Side chain by side chain: a minibinder for an HxlR family regulator

The target is an HxlR family transcriptional regulator from the FCB group of bacteria.

Target sequence: MEANKKRSDCPLSCSLDVFGDKWSLLIIRDLMFFQKSTYNDFLKSAEGIATNILASRLKGLEENGIIEKSVHPDSKAKILYRLTPKGIDLLPIIMEVYIWSDKYYEMPAELKATIKEAKNDKDKFVKLVTKELKSKMTEKKGNS

Starting binder sequence: PSLKERLARLERDLAGASALYSRLRAAGSSKEAIDDAQMRVAELRFLVYDMRERVKKQEARENQ

Predicted structure:
Amino acid sequence: MEANKKRSDCPLSCSLDVFGDKWSLLIIRDLMFFQKSTYNDFLKSAEGIATNILASRLKGLEENGIIEKSVHPDSKAKILYRLTPKGIDLLPIIMEVYIWSDKYYEMPAELKATIKEAKNDKDKFVKLVTKELKSKMTEKKGNS
Amino acid sequence: PSLKERLARLERDLAGASALYSRLRAAGSSKEAIDDAQMRVAELRFLVYDMRERVKKQEARENQ
Repeated sequence: MEANKKRSDCPLSCSLDVFGDKWSLLIIRDLMFFQKSTYNDFLKSAEGIATNILASRLKGLEENGIIEKSVHPDSKAKILYRLTPKGIDLLPIIMEVYIWSDKYYEMPAELKATIKEAKNDKDKFVKLVTKELKSKMTEKKGNS
Repeated sequence: PSLKERLARLERDLAGASALYSRLRAAGSSKEAIDDAQMRVAELRFLVYDMRERVKKQEARENQ
């Protein structure tokens, strides 16, 4: 996926060119909520992304400024991915997807209370998670 | 450690974080302390969910 390819000037269409596939938002979820940061971490997600697809989606997300990579402090051969500020700004959208899904599908038991809390005060939930994600950007260490 | 061992640890962490959140609310602690505890509980719920899904998938493969 090439970052500068456009199908139209419609903002929804432009956004879908960035994250409108089956995998990109799941990678972002993994970075936001599942403490995943390496290629091998993303391969272990339950949805079972294939290696060639994962490589392509990570490249696209980086080219679009959603994620960035760095060398792992423990190994120069290992790449760490993290969200940029542009990527963190997708959090309210992802929360709306969870809230929408809760209306129509059975919510996993582990998440019911958290999504209920987010629905009760979405702005607070987004603010708290955003603060946490941004604090991890400034630490630049394995400490989280 | 096995996926099941990692899950058990996360479940214990979630229980402890939940208890702390409840205690801070009952004590009328600062907004910052309560919010931090609430966020930690939410974080652990997501981690427990992810690990449970990975354990289920591992078990399904082992039962083929």

Every structure here is a computational prediction, and every effect is calculated at the modelled interface rather than measured.

Problem: What does Y49H, in the binder's second helix, do to the starting design?

Solution: The modelled interface deteriorates sharply. Y49 rests against the target's F34, P108, E110 and L111, whereas the histidine design cannot be placed reliably on the target. The larger ring may help seat this particular sequence, but there are no trustworthy new contacts to compare. The starting design remains the current lead.

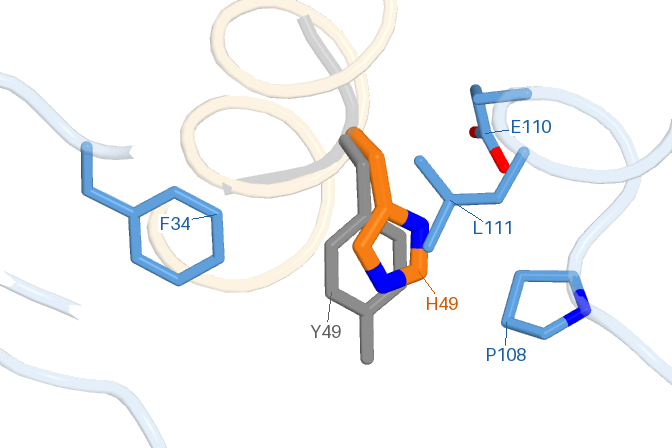
Y49H overlaid on the earlier pose near target F34, P108, E110 and L111, with the old side chain gray, the new one orange and target residues blue. Each close-up shows one of several predicted models, with close polar atoms joined by dashes; the text goes by what most predictions agree on, which may be fewer bonds.

Problem: How do F46W and D50L, a turn apart on the same helix, fare together?

Solution: The calculation strongly disfavors them. F46 sits among the target's F33, F34, Y98, L111 and T114, while D50 touches target F34 and forms a salt bridge with target K36. No dependable complex emerges after the change. Tryptophan could crowd the site and leucine cannot pair with a charge, but their effects are not separable here.

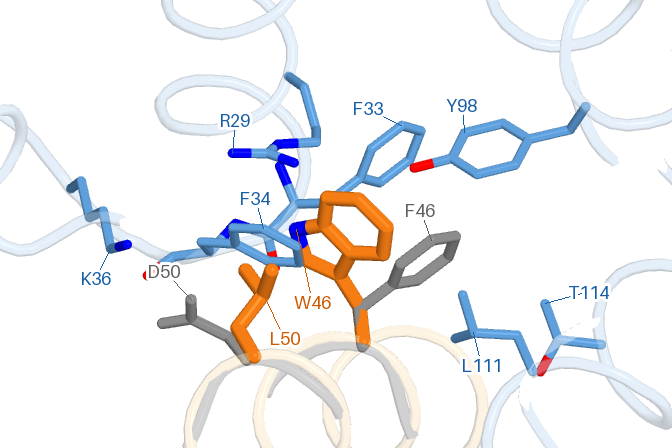
F46W and D50L overlaid on the earlier pose, with target F33, F34, K36 and Y98.

Problem: What comes of combining Q38R, R45H and V48I, all in the second helix?

Solution: The modelled interface improves. Q38 hydrogen bonds to target K124, whereas R38 lies against target E117, with its positive charge close to that of K124. H45 keeps the hydrogen bond to target T114 but gives up arginine's contact with A113 and salt bridge to E117. Position 48 only grazes target E110 either way, and the binder's M39 gains contact with target F125. No single mutation can take the credit, and all three carry forward in the current lead.

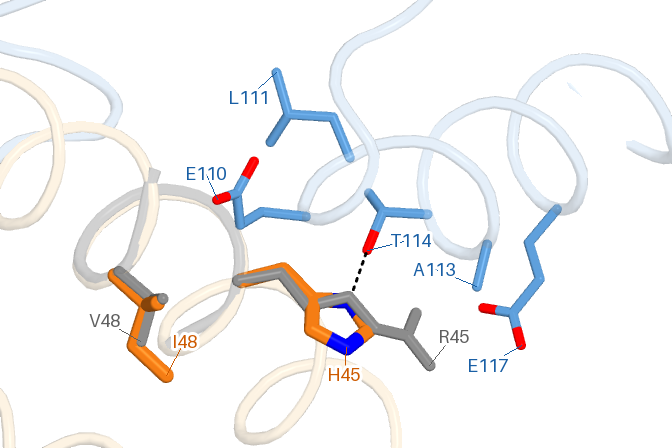
R45H and V48I beside target E110, A113, T114 and E117.

Problem: What if R38Q restores the glutamine, alongside F46L and R52K?

Solution: This design underperforms badly in silico. Q38 hydrogen bonds to target E117 and K124, and K52 preserves arginine's salt bridge with target E110. L46 still meets the target's F33, F34 and T114 but no longer reaches Y98 or L111. The binder's H45 also trades its hydrogen bond to target T114 for contact with E110. An underfilled site around position 46 is a plausible cause, though it is not isolated.

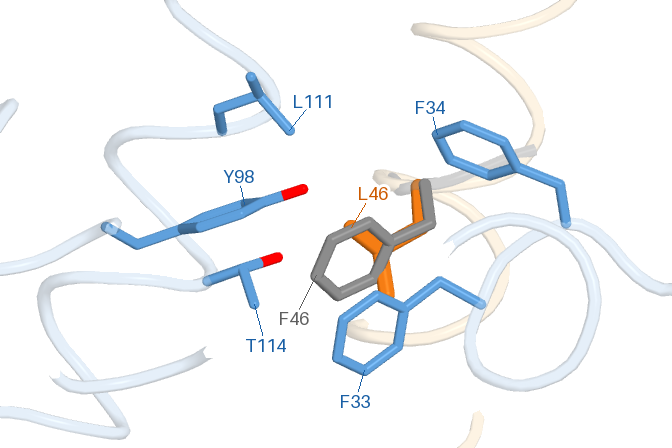
F46L among target F33, F34, Y98, L111 and T114.

Problem: Does returning to arginine with H45R make a difference?

Solution: The mutation is predicted to be neutral. Both side chains hydrogen bond to target T114, which suggests that either can fill this polar role. The current lead keeps H45.

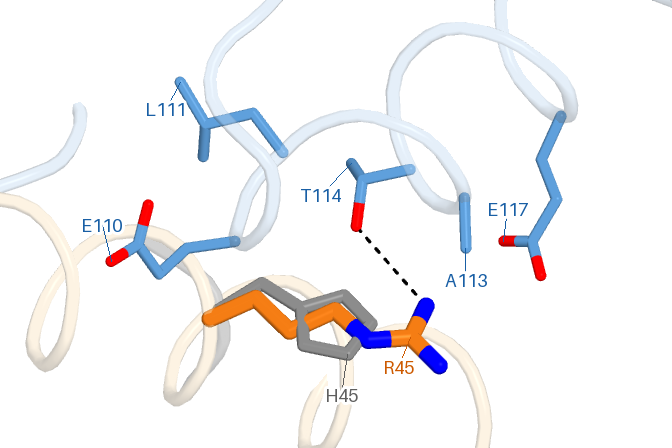
H45R near target A113, T114 and E117.

Problem: What happens when D35E lengthens an acidic side chain early in the second helix?

Solution: It is predicted to be strongly deleterious. E35 still touches target L128 but lacks aspartate's salt bridge to target K124, and the binder's M39 loses contact with target F125. The charge is unchanged, so the extra methylene group probably fits the local geometry less well.

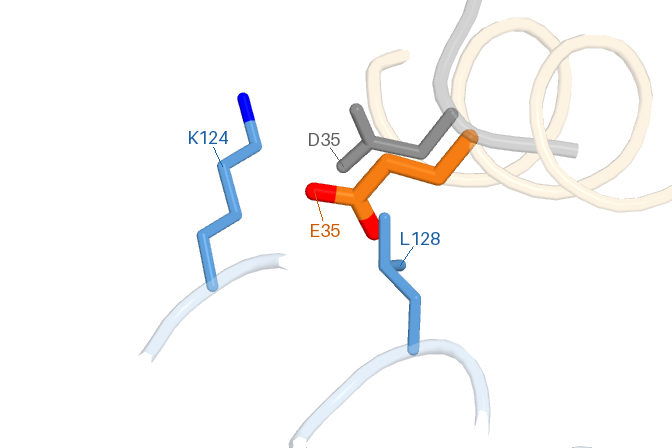
D35E beside target K124 and L128.

Problem: How does Y49H behave with R38, H45 and I48 in place?

Solution: It is again heavily disfavored by the calculation. Tyrosine lies against the target's F34, P108, E110 and L111 in the current lead, while histidine leaves the binder's placement uncertain. The contacts cannot say why, and Y49 stays.

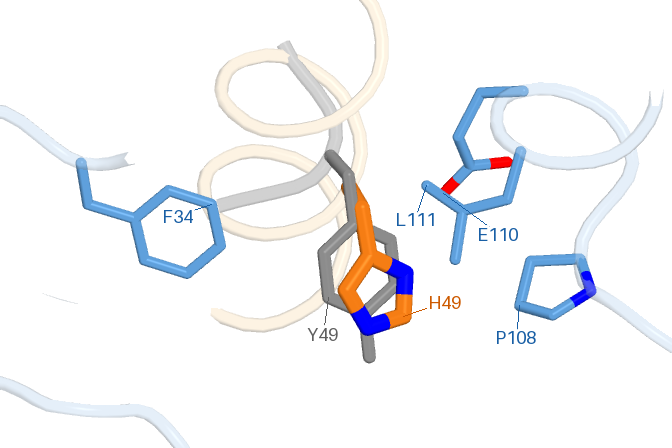
Y49H with target F34, P108, E110 and L111.

Problem: What does D50V do on its own?

Solution: The modelled interface deteriorates severely, and no credible binding arrangement emerges. D50 touches target F34 and pairs with target K36. Valine cannot form that salt bridge, and its branching near the backbone is a poor match for a helix. Both may contribute.

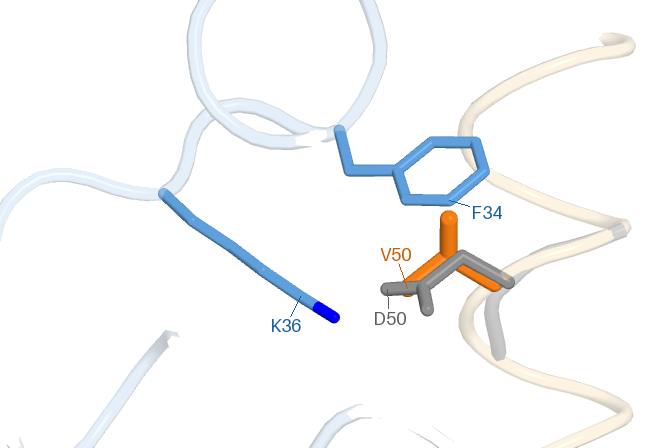
D50V overlaid on the earlier pose, beside target F34 and K36.

Problem: How does the trio D35A, F46Y and D50P compare with the current lead?

Solution: It underperforms by a wide margin in silico, with no reliable placement. The mutations remove the acids that pair with target K124 and K36, and add a hydroxyl to a ring in largely hydrophobic surroundings. Proline also tends to disrupt helices. Any of these could be responsible.

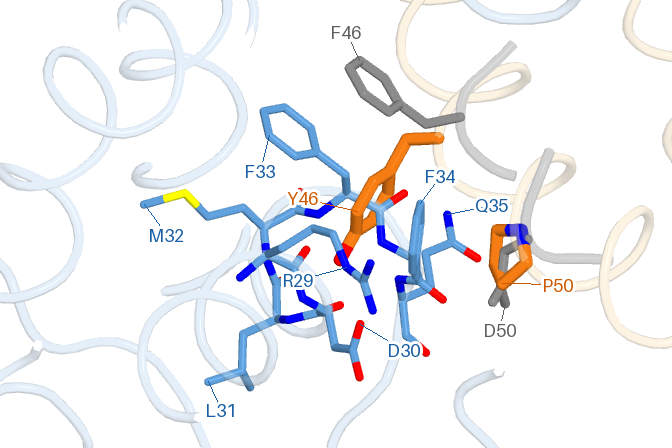
F46Y and D50P overlaid on the earlier pose, near target R29, F33, F34 and Q35.

Problem: What about pairing D35E with R52E?

Solution: The pair is predicted to be highly deleterious, and the complex is too uncertain to read. In the current lead, D35 forms a salt bridge with target K124, and R52 with target E110. Reversing the charge at 52 would be expected to repel E110, but D35E is already very costly alone, so the share due to R52E is unknown.

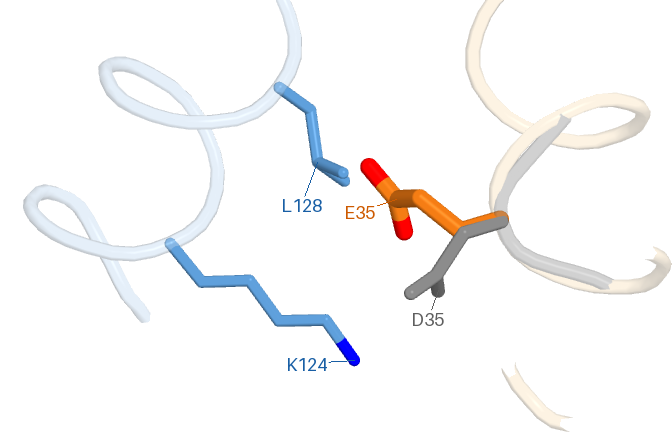
D35E overlaid on the earlier pose, with target K124 and L128.

Problem: What follows from making M39V, F46N and R52H at once?

Solution: The calculation strongly disfavors the design and finds no convincing way to seat it. M39 lies against the target's F125, L128 and V129, F46 occupies the aromatic site, and R52 pairs with target E110. Shorter valine, polar asparagine and mostly uncharged histidine could each undermine those interactions.

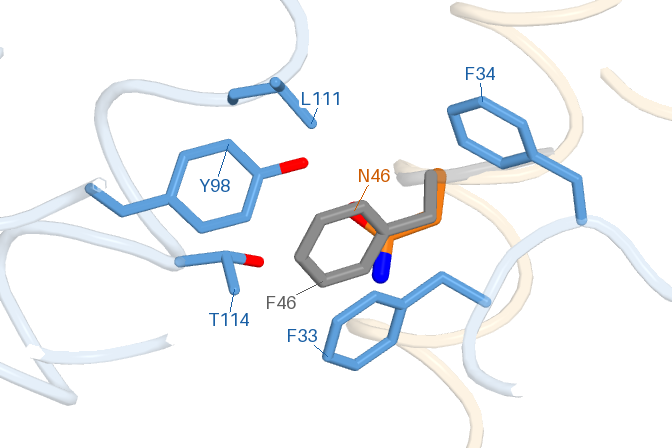
F46N overlaid on the earlier pose, among target F33, F34, Y98, L111 and T114.

Problem: What happens when A42I, midway along the second helix, accompanies H45R?

Solution: This design outperforms the current lead in silico and replaces it, carrying both mutations forward. A42 touches target T114, and the larger I42 also reaches target F125. R45 keeps the hydrogen bond to T114 and adds a salt bridge to target E117. Nearby, the binder's R38 gains contact with target L128, and its M39 exchanges target F125 for E132. Since H45R alone is neutral, hydrophobic filling by isoleucine is the likelier explanation, though the two may cooperate.

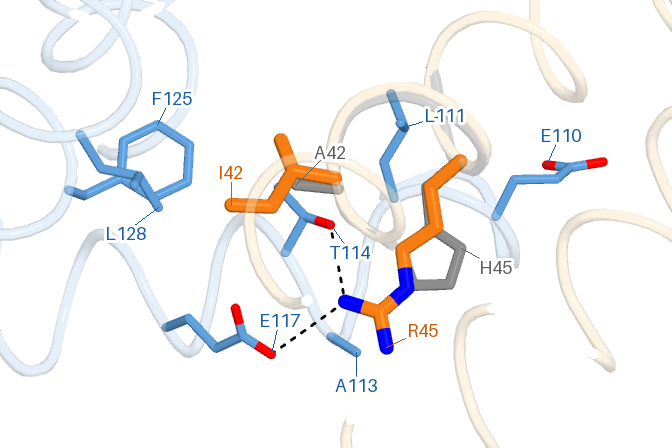
A42I and H45R with target T114, E117, F125 and L128.

Problem: Does side chain shape matter in I42L, a swap between isomers?

Solution: The mutation is predicted to be deleterious. Leucine retains the contact with target F125 but loses the one with target T114. Isoleucine branches closer to the backbone, which may suit this space better, and it stays in the current lead.

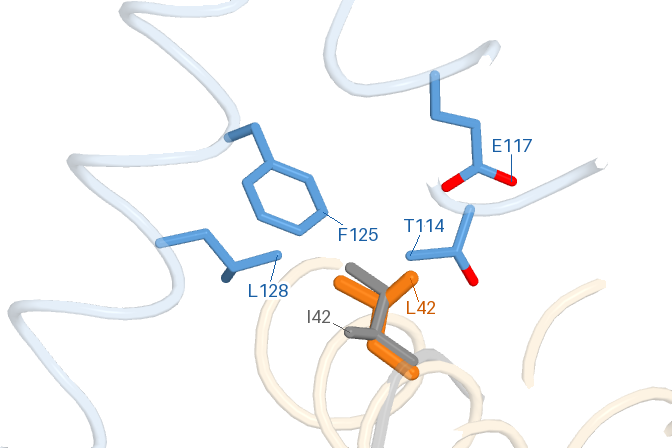
I42L near target T114, E117, F125 and L128.

Problem: What is the effect of shortening a hydrophobic side chain with L47V?

Solution: The modelled interface is about as good as before. Valine meets the target's F34 and Q35 just as leucine does, so the extra length appears unnecessary. The current lead retains L47.

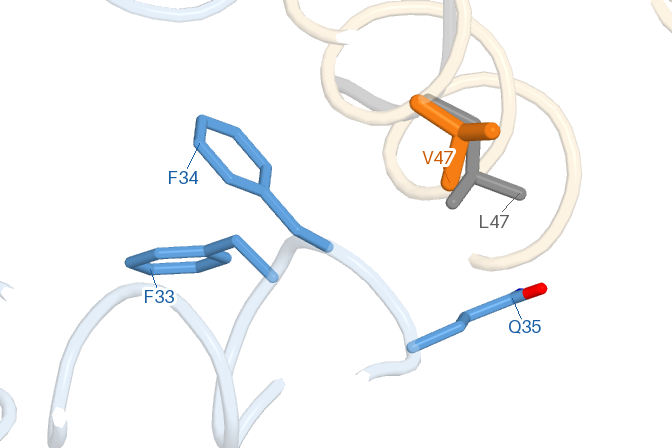
L47V beside target F33, F34 and Q35.

Problem: How do D35W and F46V fare in combination?

Solution: The modelled interface deteriorates greatly. In the current lead D35 touches target L128 without its earlier salt bridge, and W35 does the same. V46 keeps the target's F33 and F34 but falls short of Y98, L111 and T114. The binder's R38 also loses its proximity to target K124 and L128. The shrunken footprint at 46 echoes F46L, although the bulky tryptophan may add to the cost.

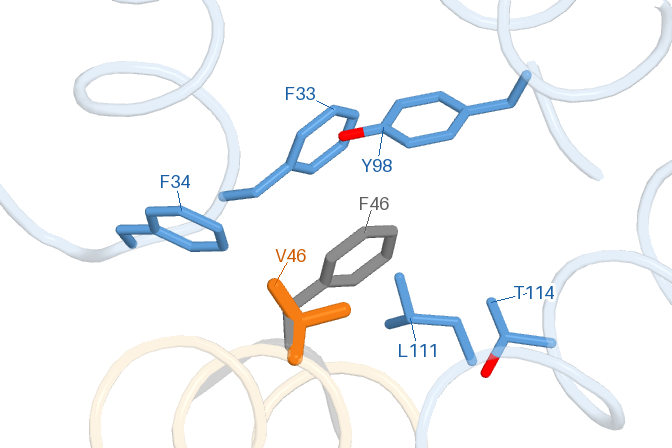
F46V among target F33, F34, Y98, L111 and T114.

Problem: What does D50L do without an accompanying mutation?

Solution: It is disfavored by the calculation. Leucine maintains contact with target F34, but the salt bridge to target K36 disappears, and the binder's F46 loses touch with target T114. Together with D50V, this suggests that hydrophobic contact does not replace the charge pair. D50 stays.

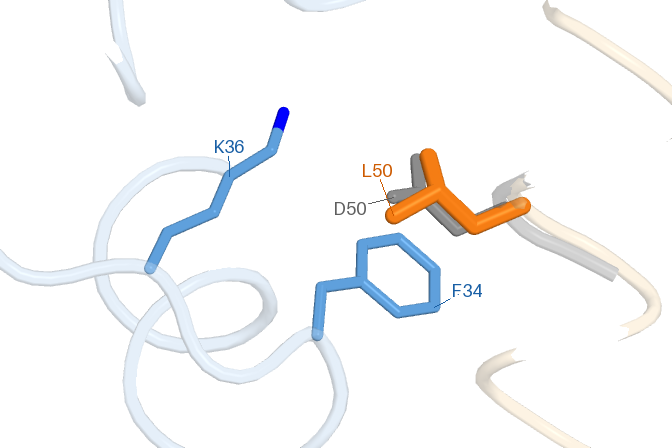
D50L beside target F34 and K36.

Problem: How does Y49H fare now that the current lead carries I42 and R45?

Solution: Here it is predicted to be beneficial, and it joins the current lead. H49 gives up tyrosine's contact with target F34, keeps P108, E110 and L111, and adds a hydrogen bond to E110. The binder's I48 now settles against that glutamate too. The same mutation is strongly disfavored in two earlier backgrounds, so histidine is not simply the better residue. Perhaps I42 and R45 together steady the helix enough for a smaller, polar ring to pay off.

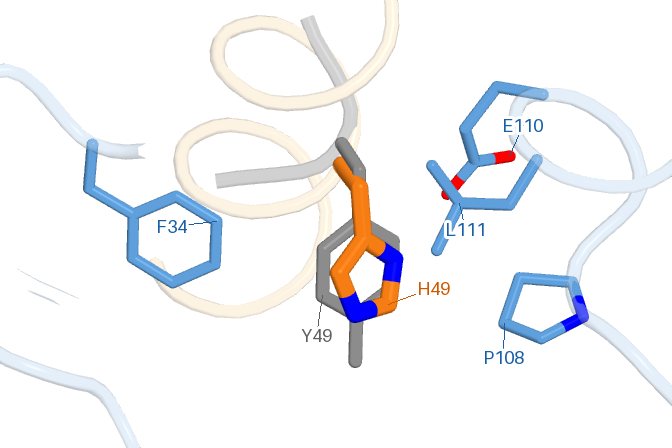
Y49H near target F34, P108, E110 and L111.

This last design is the best of the series and far outperforms the start in silico. It carries Q38R, A42I, V48I and Y49H, with position 45 back at its original arginine, and its complex is predicted with confidence.

Final binder sequence: PSLKERLARLERDLAGASALYSRLRAAGSSKEAIDDARMRVIELRFLIHDMRERVKKQEARENQ

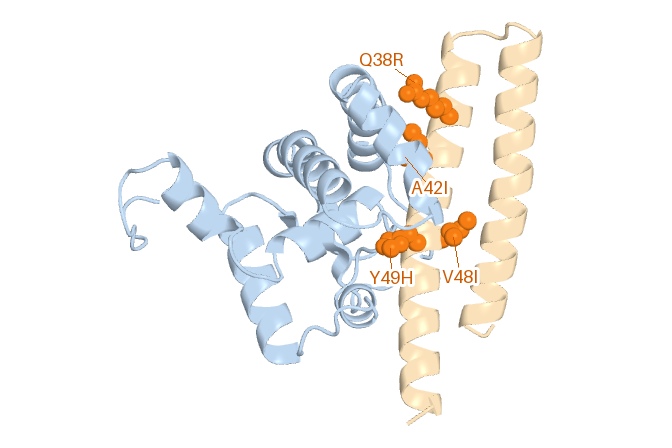
The whole final complex, with the target pale blue, the binder pale orange and side chains that differ from the start as orange spheres.

Against this target, the predictions favor a helical face with a hydrophobic center and polar partners around it. The binder's F46 occupies the site formed by target F33, F34, Y98, L111 and T114. Every design that replaces it fares much worse, although each also carries other mutations. Isoleucine at 42, against target F125, is preferred to leucine and, in combination with R45, to alanine. The binder's M39 extends the hydrophobic face to target L128 and V129, while position 47 accepts leucine or valine.

Around that center, the calculations favor aspartate at 50 to pair with target K36, and aspartate over glutamate at 35 beside target L128. Position 45 suits a hydrogen bond partner for target T114, either arginine or histidine. In the final model, the binder's R38 and R52 pair with target E117 and E110 respectively, though neither is tested alone. Position 49 depends on its background, with histidine favored only in the design that has both I42 and R45, and tyrosine preferred in the others tested.

The predictions argue against replacing F46, making position 50 hydrophobic or lengthening D35. They also caution against assuming that a mutation's effect will hold once its neighbors have changed.